Tuning a minibinder against a FeoA domain protein

The starting design was a helical minibinder of 64 residues, set against a FeoA domain protein from Clostridiaceae. It laid its third helix across the target's strands, with its first helix alongside and its tail reaching the target's helices. All structures and binding outcomes described here were computed, not measured.

Target sequence: MNNTVSLTFQNTCEVLQGSLKLSDVPLGKACKVRTINAQGLLRNRMLDIGIIPDTEIKAMRRNRTGDTTAFLIRGALMALRREESSLIDIELIQEN

Starting binder sequence: NEEAEEIFNEFLRMNEGTMSKKQISKIRSRYYSIARESGGKLSDEEVFDILLDLVAEELFPELQ

Folding the sequences together gives this model.
């Protein structure tokens, strides 16, 4: 199956909300943590900084390459690289 | 360059609850070393990019 970037997939597919990663959250959008897929020390580090199930996270700003994003987590800005943020399953928060 | 330094300081203040003073000092030292090598000509966007990478490395050293 060819998965090279659907131009509209982020805007229309509610099924994708259940499988989204923190790395996929658009800037300005908030999400809720569902699952932390990291293991070992990395997992413990994520838990220690407040990345736990049901925590609200907002994607605030991304560097030019898109590899690292500043996320607002419990009132603090934290930088996560794609290799970290892709390990966290999230659910986008509906604003209506 | 003054605006870039303000962005740097604001970012670190927002992270004081998640990083120790030693970690913040390390990030500041590394930032100034990079800025010195660039000749002090970093744009606001470049400063932000550098800060993001430095903070991520400090928070997640296991994924180097």
């Amino acid at each position: 199956m060819n998965n090279t970037v659907s131009l509209t997939f982020q805007n229309t597919c509610e099924v994708l909300q259940g499988s989204l990663k923190l790395s996929d959250v658009p800037l300005g959008k908030a999400c809720k943590v569902r699952t932390i897929n990291a293991q070992g020390l990395l997992r413990n580090r994520m838990l220690d900084i407040g990345i736990i199930p049901d925590t609200e996270i907002k994607a605030m700003r991304r560097n030019r390459t898109g590899d690292t994003t500043a996320f607002l987590i419990r009132g603090a800005l934290m930088a996560l690289r794609r290799e970290e943020s892709s390990l966290i399953d999230i659910e986008l928060i509906q604003e209506n | 360059n003054e605006e870039a330094e303000e962005i740097f300081n604001e970012f670190l203040r927002m992270n004081e609850g998640t990083m120790s003073k030693k970690q913040i000092s390390k990030i500041r030292s590394r930032y100034y070393s990079i800025a010195r090598e660039s000749g002090g000509k970093l744009s606001d966007e470049e400063v932000f990019d550098i800060l993001l990478d430095l903070v991520a490395e400090e928070l997640f050293p296991e994924l180097q």

Each candidate was made from the best design so far, called the template, and compared with it. Substitutions always refer to the binder.

The first candidate was D49Y + L59D, both in the third helix. D49 had formed a salt bridge and a hydrogen bond with target R64, while L59 had packed against target M78. The candidate ranked worse and had no reliable pose. Losing a charge pair and putting a carboxylate beside a methionine were both plausible causes.

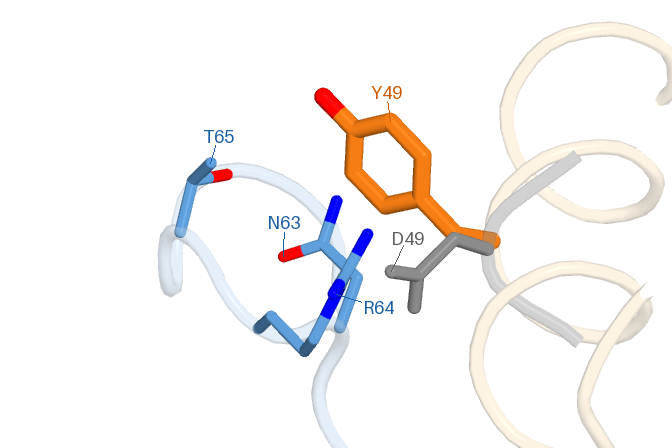
D49Y laid onto the earlier pose near target N63, R64 and T65, with the old side chain gray, the new one orange and target residues blue. Each close-up shows one of several predicted models, with close polar atoms joined by dashes; the text counts only contacts that most of the models share.

F60I + L63F altered the end of the third helix and the tail. F60 had nestled among target L42, R45, I49, L80 and E84, and L63 had touched target L42, E83 and E84. Predicted binding was reduced, and the binder found no dependable placement. Isoleucine may have underfilled the space left by the ring, although L63F could also have contributed.

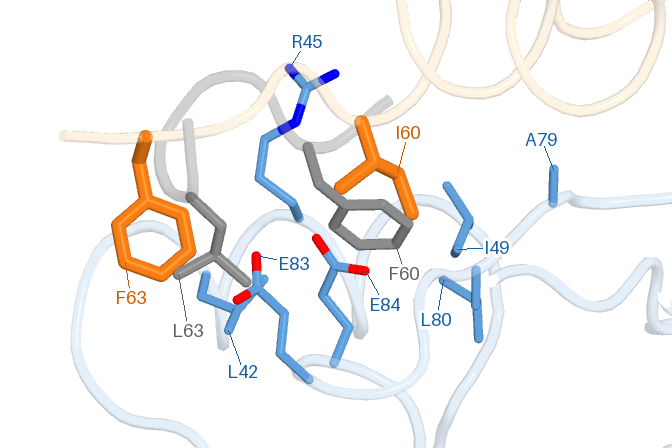
F60I and L63F beside target L42, R45, I49, L80, E83 and E84.

In M14L + P61R, the first-helix methionine had rested on target L77 and the tail proline on target R45. The candidate ranked about the same, so the template stayed. Leucine kept the L77 contact, arginine found no lasting partner, and binder L63 shifted toward target L41 and R45. The proline's contact appeared dispensable.

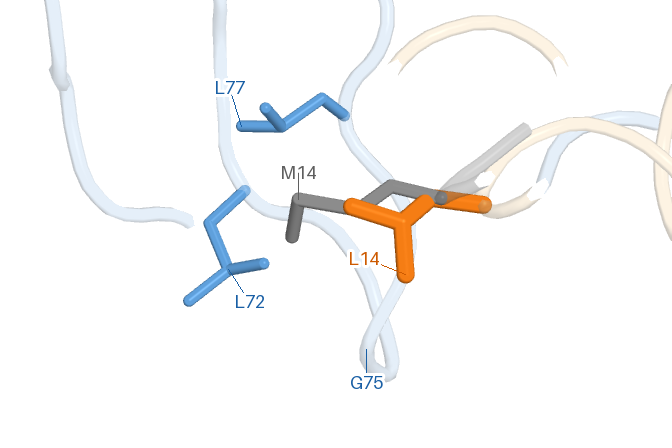
M14L near target L72, G75 and L77.

F48A + D49Q + F60L changed third-helix residues that had touched target R61, target R64 and the patch around target L42, respectively. This combination was predicted to diminish binding. No convincing pose emerged, perhaps because two aromatic rings and a negative charge had been removed at once.

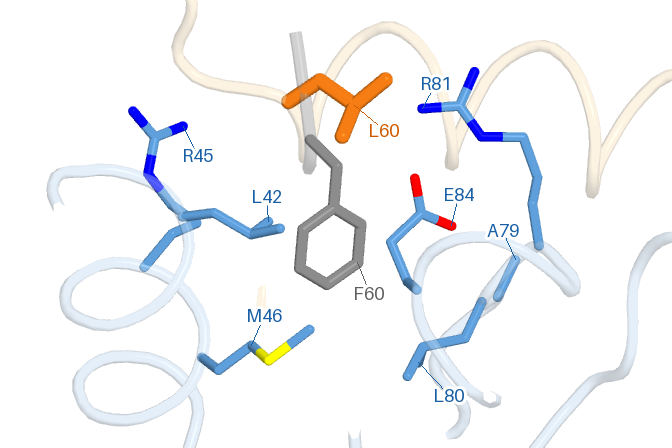
F60L laid onto the earlier pose, among target L42, R45, M46, L80, R81 and E84.

Next came M14K + P61S + L63Y. M14 had lain against target L77, P61 against target R45, and L63 against target L42, E83 and E84. The candidate ranked better and became the template. Y63 packed on target L41, L42 and R45, and its backbone hydrogen-bonded to that of L42. K14 and S61 made no steady contacts, and binder E62 lost its salt bridge to target R45. The tyrosine's broad ring was a likely source of the gain, though it was never tested alone.

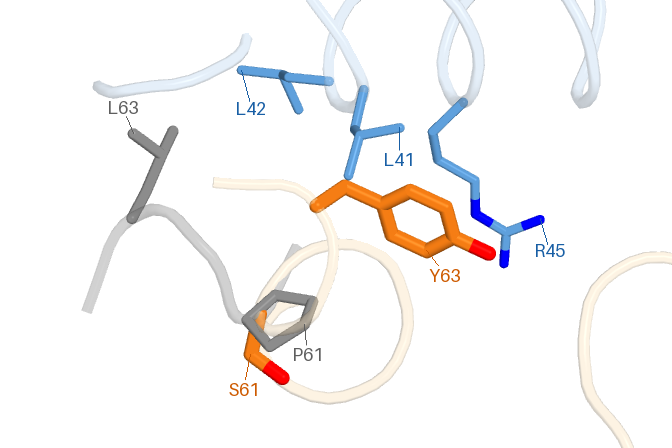
L63Y and P61S near target L41, L42 and R45, with the old binder laid onto the new pose.

F48Q + L52N placed amides in the third helix, where F48 had leaned on target R61 and L52 had covered target N63, T68 and A70. Predicted binding fell sharply, with no reliable pose. Polar groups pay a price for shedding water, and these may have found no partners to repay it.

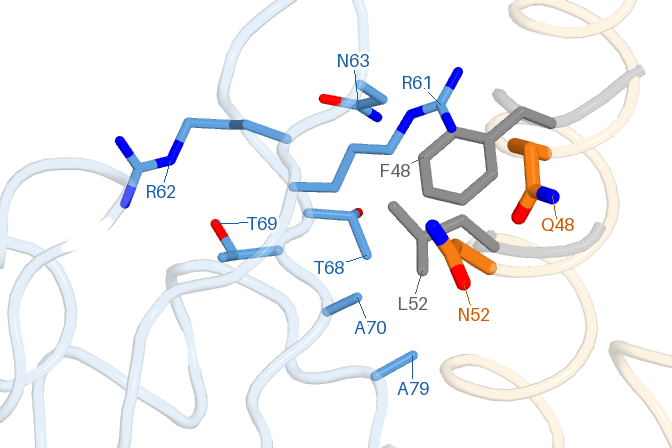
L52N and F48Q laid onto the earlier pose, facing target R61, N63, T68 and A70.

T18V + F48M paired a loop substitution with one in the third helix. T18 had touched target I49 and M78 and made a backbone hydrogen bond with target R45, while F48 had packed on target R61. Predicted binding improved, and both substitutions were carried forward. V18 kept the M78 contact and M48 the R61 contact. Binder F11, L52 and L59 also picked up contacts with target A70, R62 and M78, respectively. Valine may have suited its nonpolar neighbor, or the flexible methionine may have let the helices settle closer.

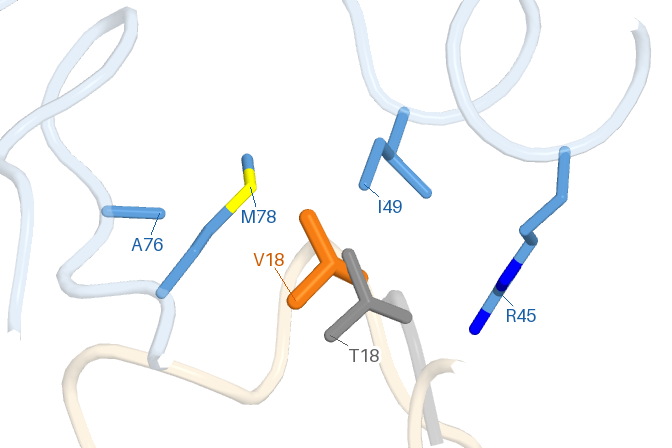
T18V near target R45, I49, A76 and M78.

N15S shortened a first-helix side chain that had hydrogen-bonded to the backbone of target L77. The candidate ranked far better and took over as the template. Serine made a hydrogen bond to the same backbone, so the contacts did not explain the size of the gain. Possibly the shorter side chain held that bond at a more comfortable distance.

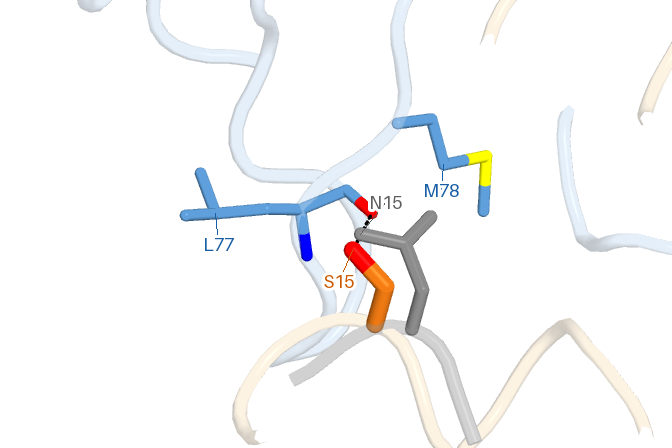
N15S beside target L77 and M78.

In I7V + E45K + S61V, binder E45 had packed on target R64, whereas I7 and S61 had only grazed target R61 and R81, respectively. These substitutions were predicted to diminish binding greatly. None of the new side chains held a contact, and binder L52 lost target T68, despite new hydrogen bonds elsewhere. Repulsion between the lysine and the target's arginines was a reasonable suspect, but it was not isolated.

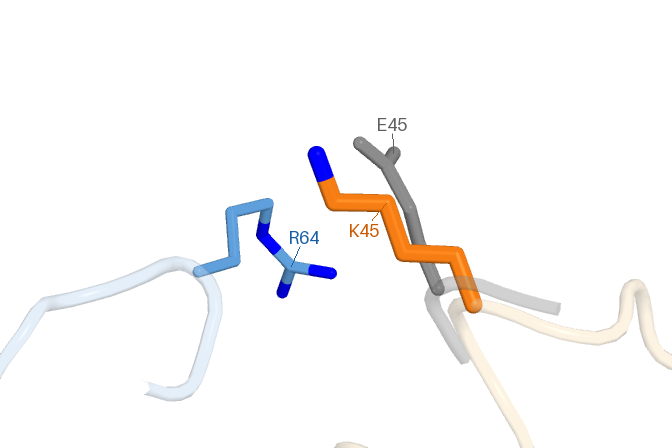
E45K beside target R64.

E57D + E58R changed neighboring third-helix glutamates that had brushed target R81 and R45, respectively. The candidate ranked far worse. D57 did form a salt bridge with R81, but R58 found no partner and binder Y63 lost its packing on target L42. A positive charge near target R45 may have cost more than the new bridge returned.

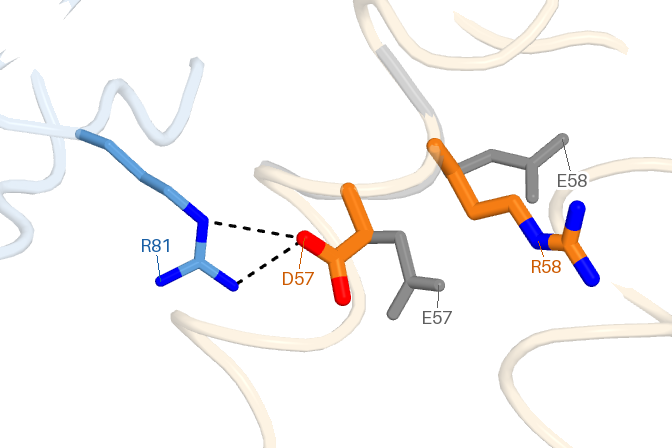
E57D and E58R with target R81.

D49Y was then made alone. The aspartate had packed on target N63 and R64, holding the latter through both a salt bridge and a hydrogen bond to its backbone. Predicted binding was greatly reduced, and no dependable pose remained. Here the loss could be assigned to one substitution. A bulky, neutral ring presumably could not replace a compact carboxylate against this loop.

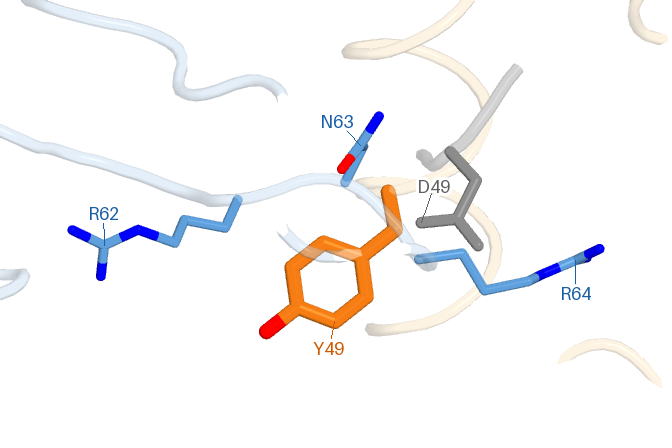
D49Y beside target R62, N63 and R64.

Q23E + E45D involved a second-helix glutamine at the fringe of target R45 and a third-helix glutamate lying against target R64. The pair was predicted to boost binding and entered the template. E23 formed a salt bridge with target R45, while D45 formed one with target R61 and still packed on R64. Both carboxylates thus met arginines, a likely basis for the gain, though their shares could not be separated.

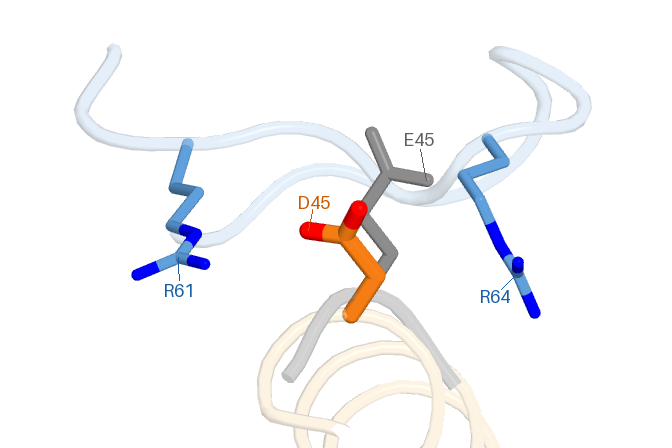
E45D with target R61 and R64.

E10D + E16K + I50A changed residues in the first and third helices that had no steady contact with the target. The candidate ranked worse. The replacements made no lasting contacts either, leaving the result unexplained at the interface. Weaker helices, poorer internal packing or added positive charge might have been responsible.

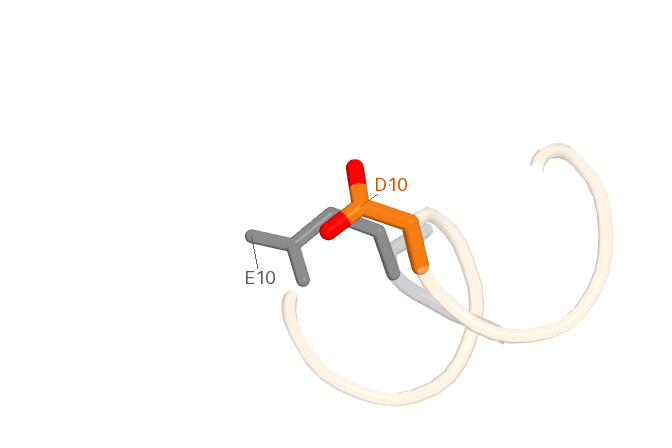
E10D, with no target residue close enough to be drawn.

L52R + L59A + F60W replaced nonpolar residues along the third helix. L52 had covered target R62, N63, T68 and A70, L59 had met target M78, and F60 had occupied the patch around target L42 and I49. Predicted binding dropped steeply, and the binder could not be placed with confidence. A buried charge, a cavity and an oversized ring were all possible causes.

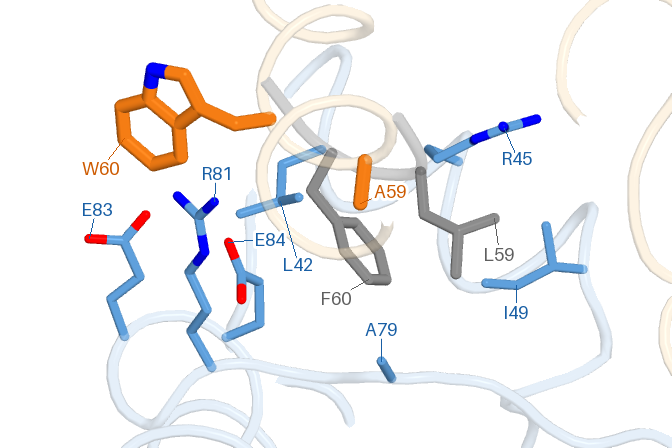
F60W and L59A laid onto the earlier pose, near target L42, R45, I49, A79 and E84.

E62D shortened a tail residue that by then had no steady partner. Predicted binding was essentially unchanged, and the template was retained. The aspartate also stayed free of the target, and binder Y63 lost its packing on target L42, apparently at little cost.

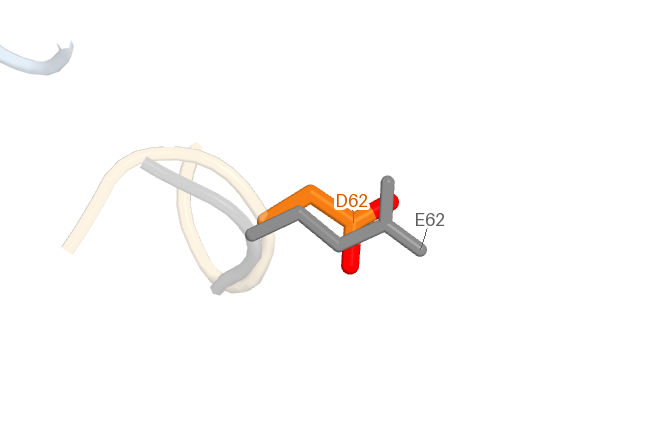
E62D, with no target residue near enough to show.

E3M + E62D combined that substitution with one early in the first helix, where E3 likewise had no lasting target contact. The candidate ranked level with the template and was not adopted. Neither new residue engaged the target, consistent with both lying outside the interface.

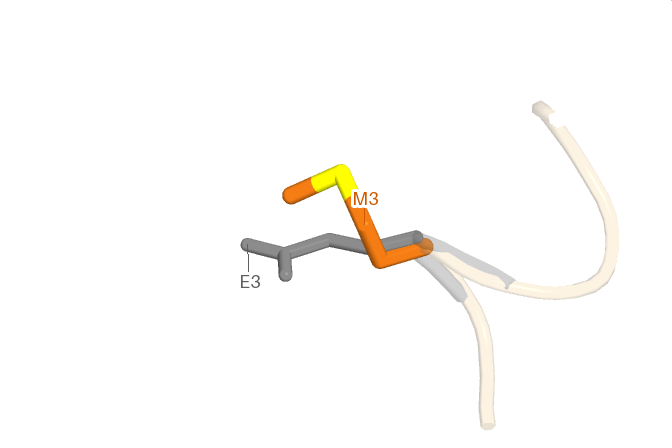
E3M, with no target residue within drawing range.

D44A + V55R altered third-helix residues of which D44 had skimmed target R61 and V55 had packed on target A79. The candidate ranked far worse and lacked a reliable pose. A long, charged arginine probably fitted badly against the small alanine, although removing an acid near target R61 could also have mattered.

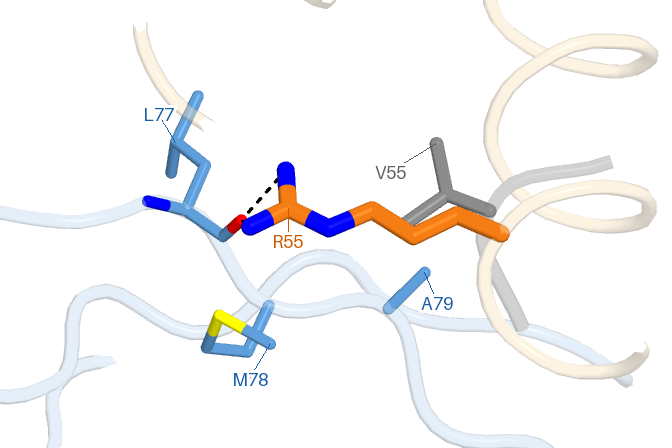
V55R facing target L77, M78 and A79.

The best design was therefore the template that emerged from Q23E + E45D. It carried M14K + N15S + T18V + Q23E + E45D + F48M + P61S + L63Y, ranked far better than the start, and had a confidently predicted interface. In this model K14 also packed on target L77 and shared a backbone hydrogen bond with it, and binder Q64 hydrogen-bonded to target E84.

Final binder sequence: NEEAEEIFNEFLRKSEGVMSKKEISKIRSRYYSIARESGGKLSDDEVMDILLDLVAEELFSEYQ

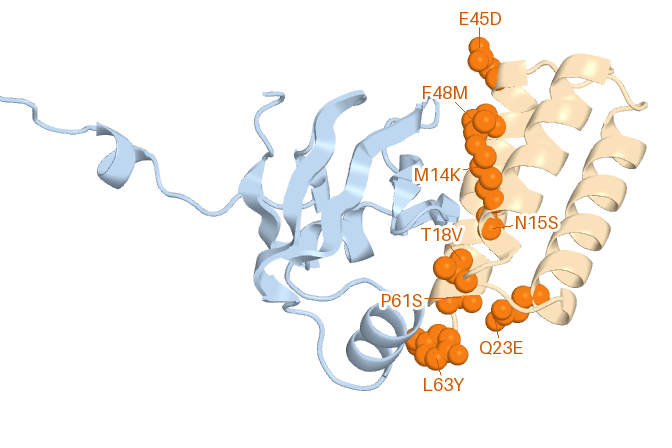
The final complex, with the target pale blue, the binder pale orange and side chains that differ from the start shown as orange spheres.

For this target, the predictions favored a nonpolar center bordered by acids. Binder F11, V18, M48, L52, V55, A56 and L59 covered the target's strands around R61, A70, L77, M78 and A79, while F60 and Y63 met the helix bearing target L42 and R45. A small hydrogen-bonding serine at binder position 15, facing the backbone of target L77, gave the clearest single gain. At the border, the predictions favored keeping D49 against target R64, with E23 opposite target R45 and D45 opposite target R61.

The predictions disfavored tyrosine at binder position 49. They also went against polar or charged residues at 52, 55 and 59, other side chains in place of F60, and positive charges at 45 and 58, although these were all tested alongside other substitutions. Positions 3 and 62 tolerated the changes tried, but lying outside the interface did not always make a residue safe to change.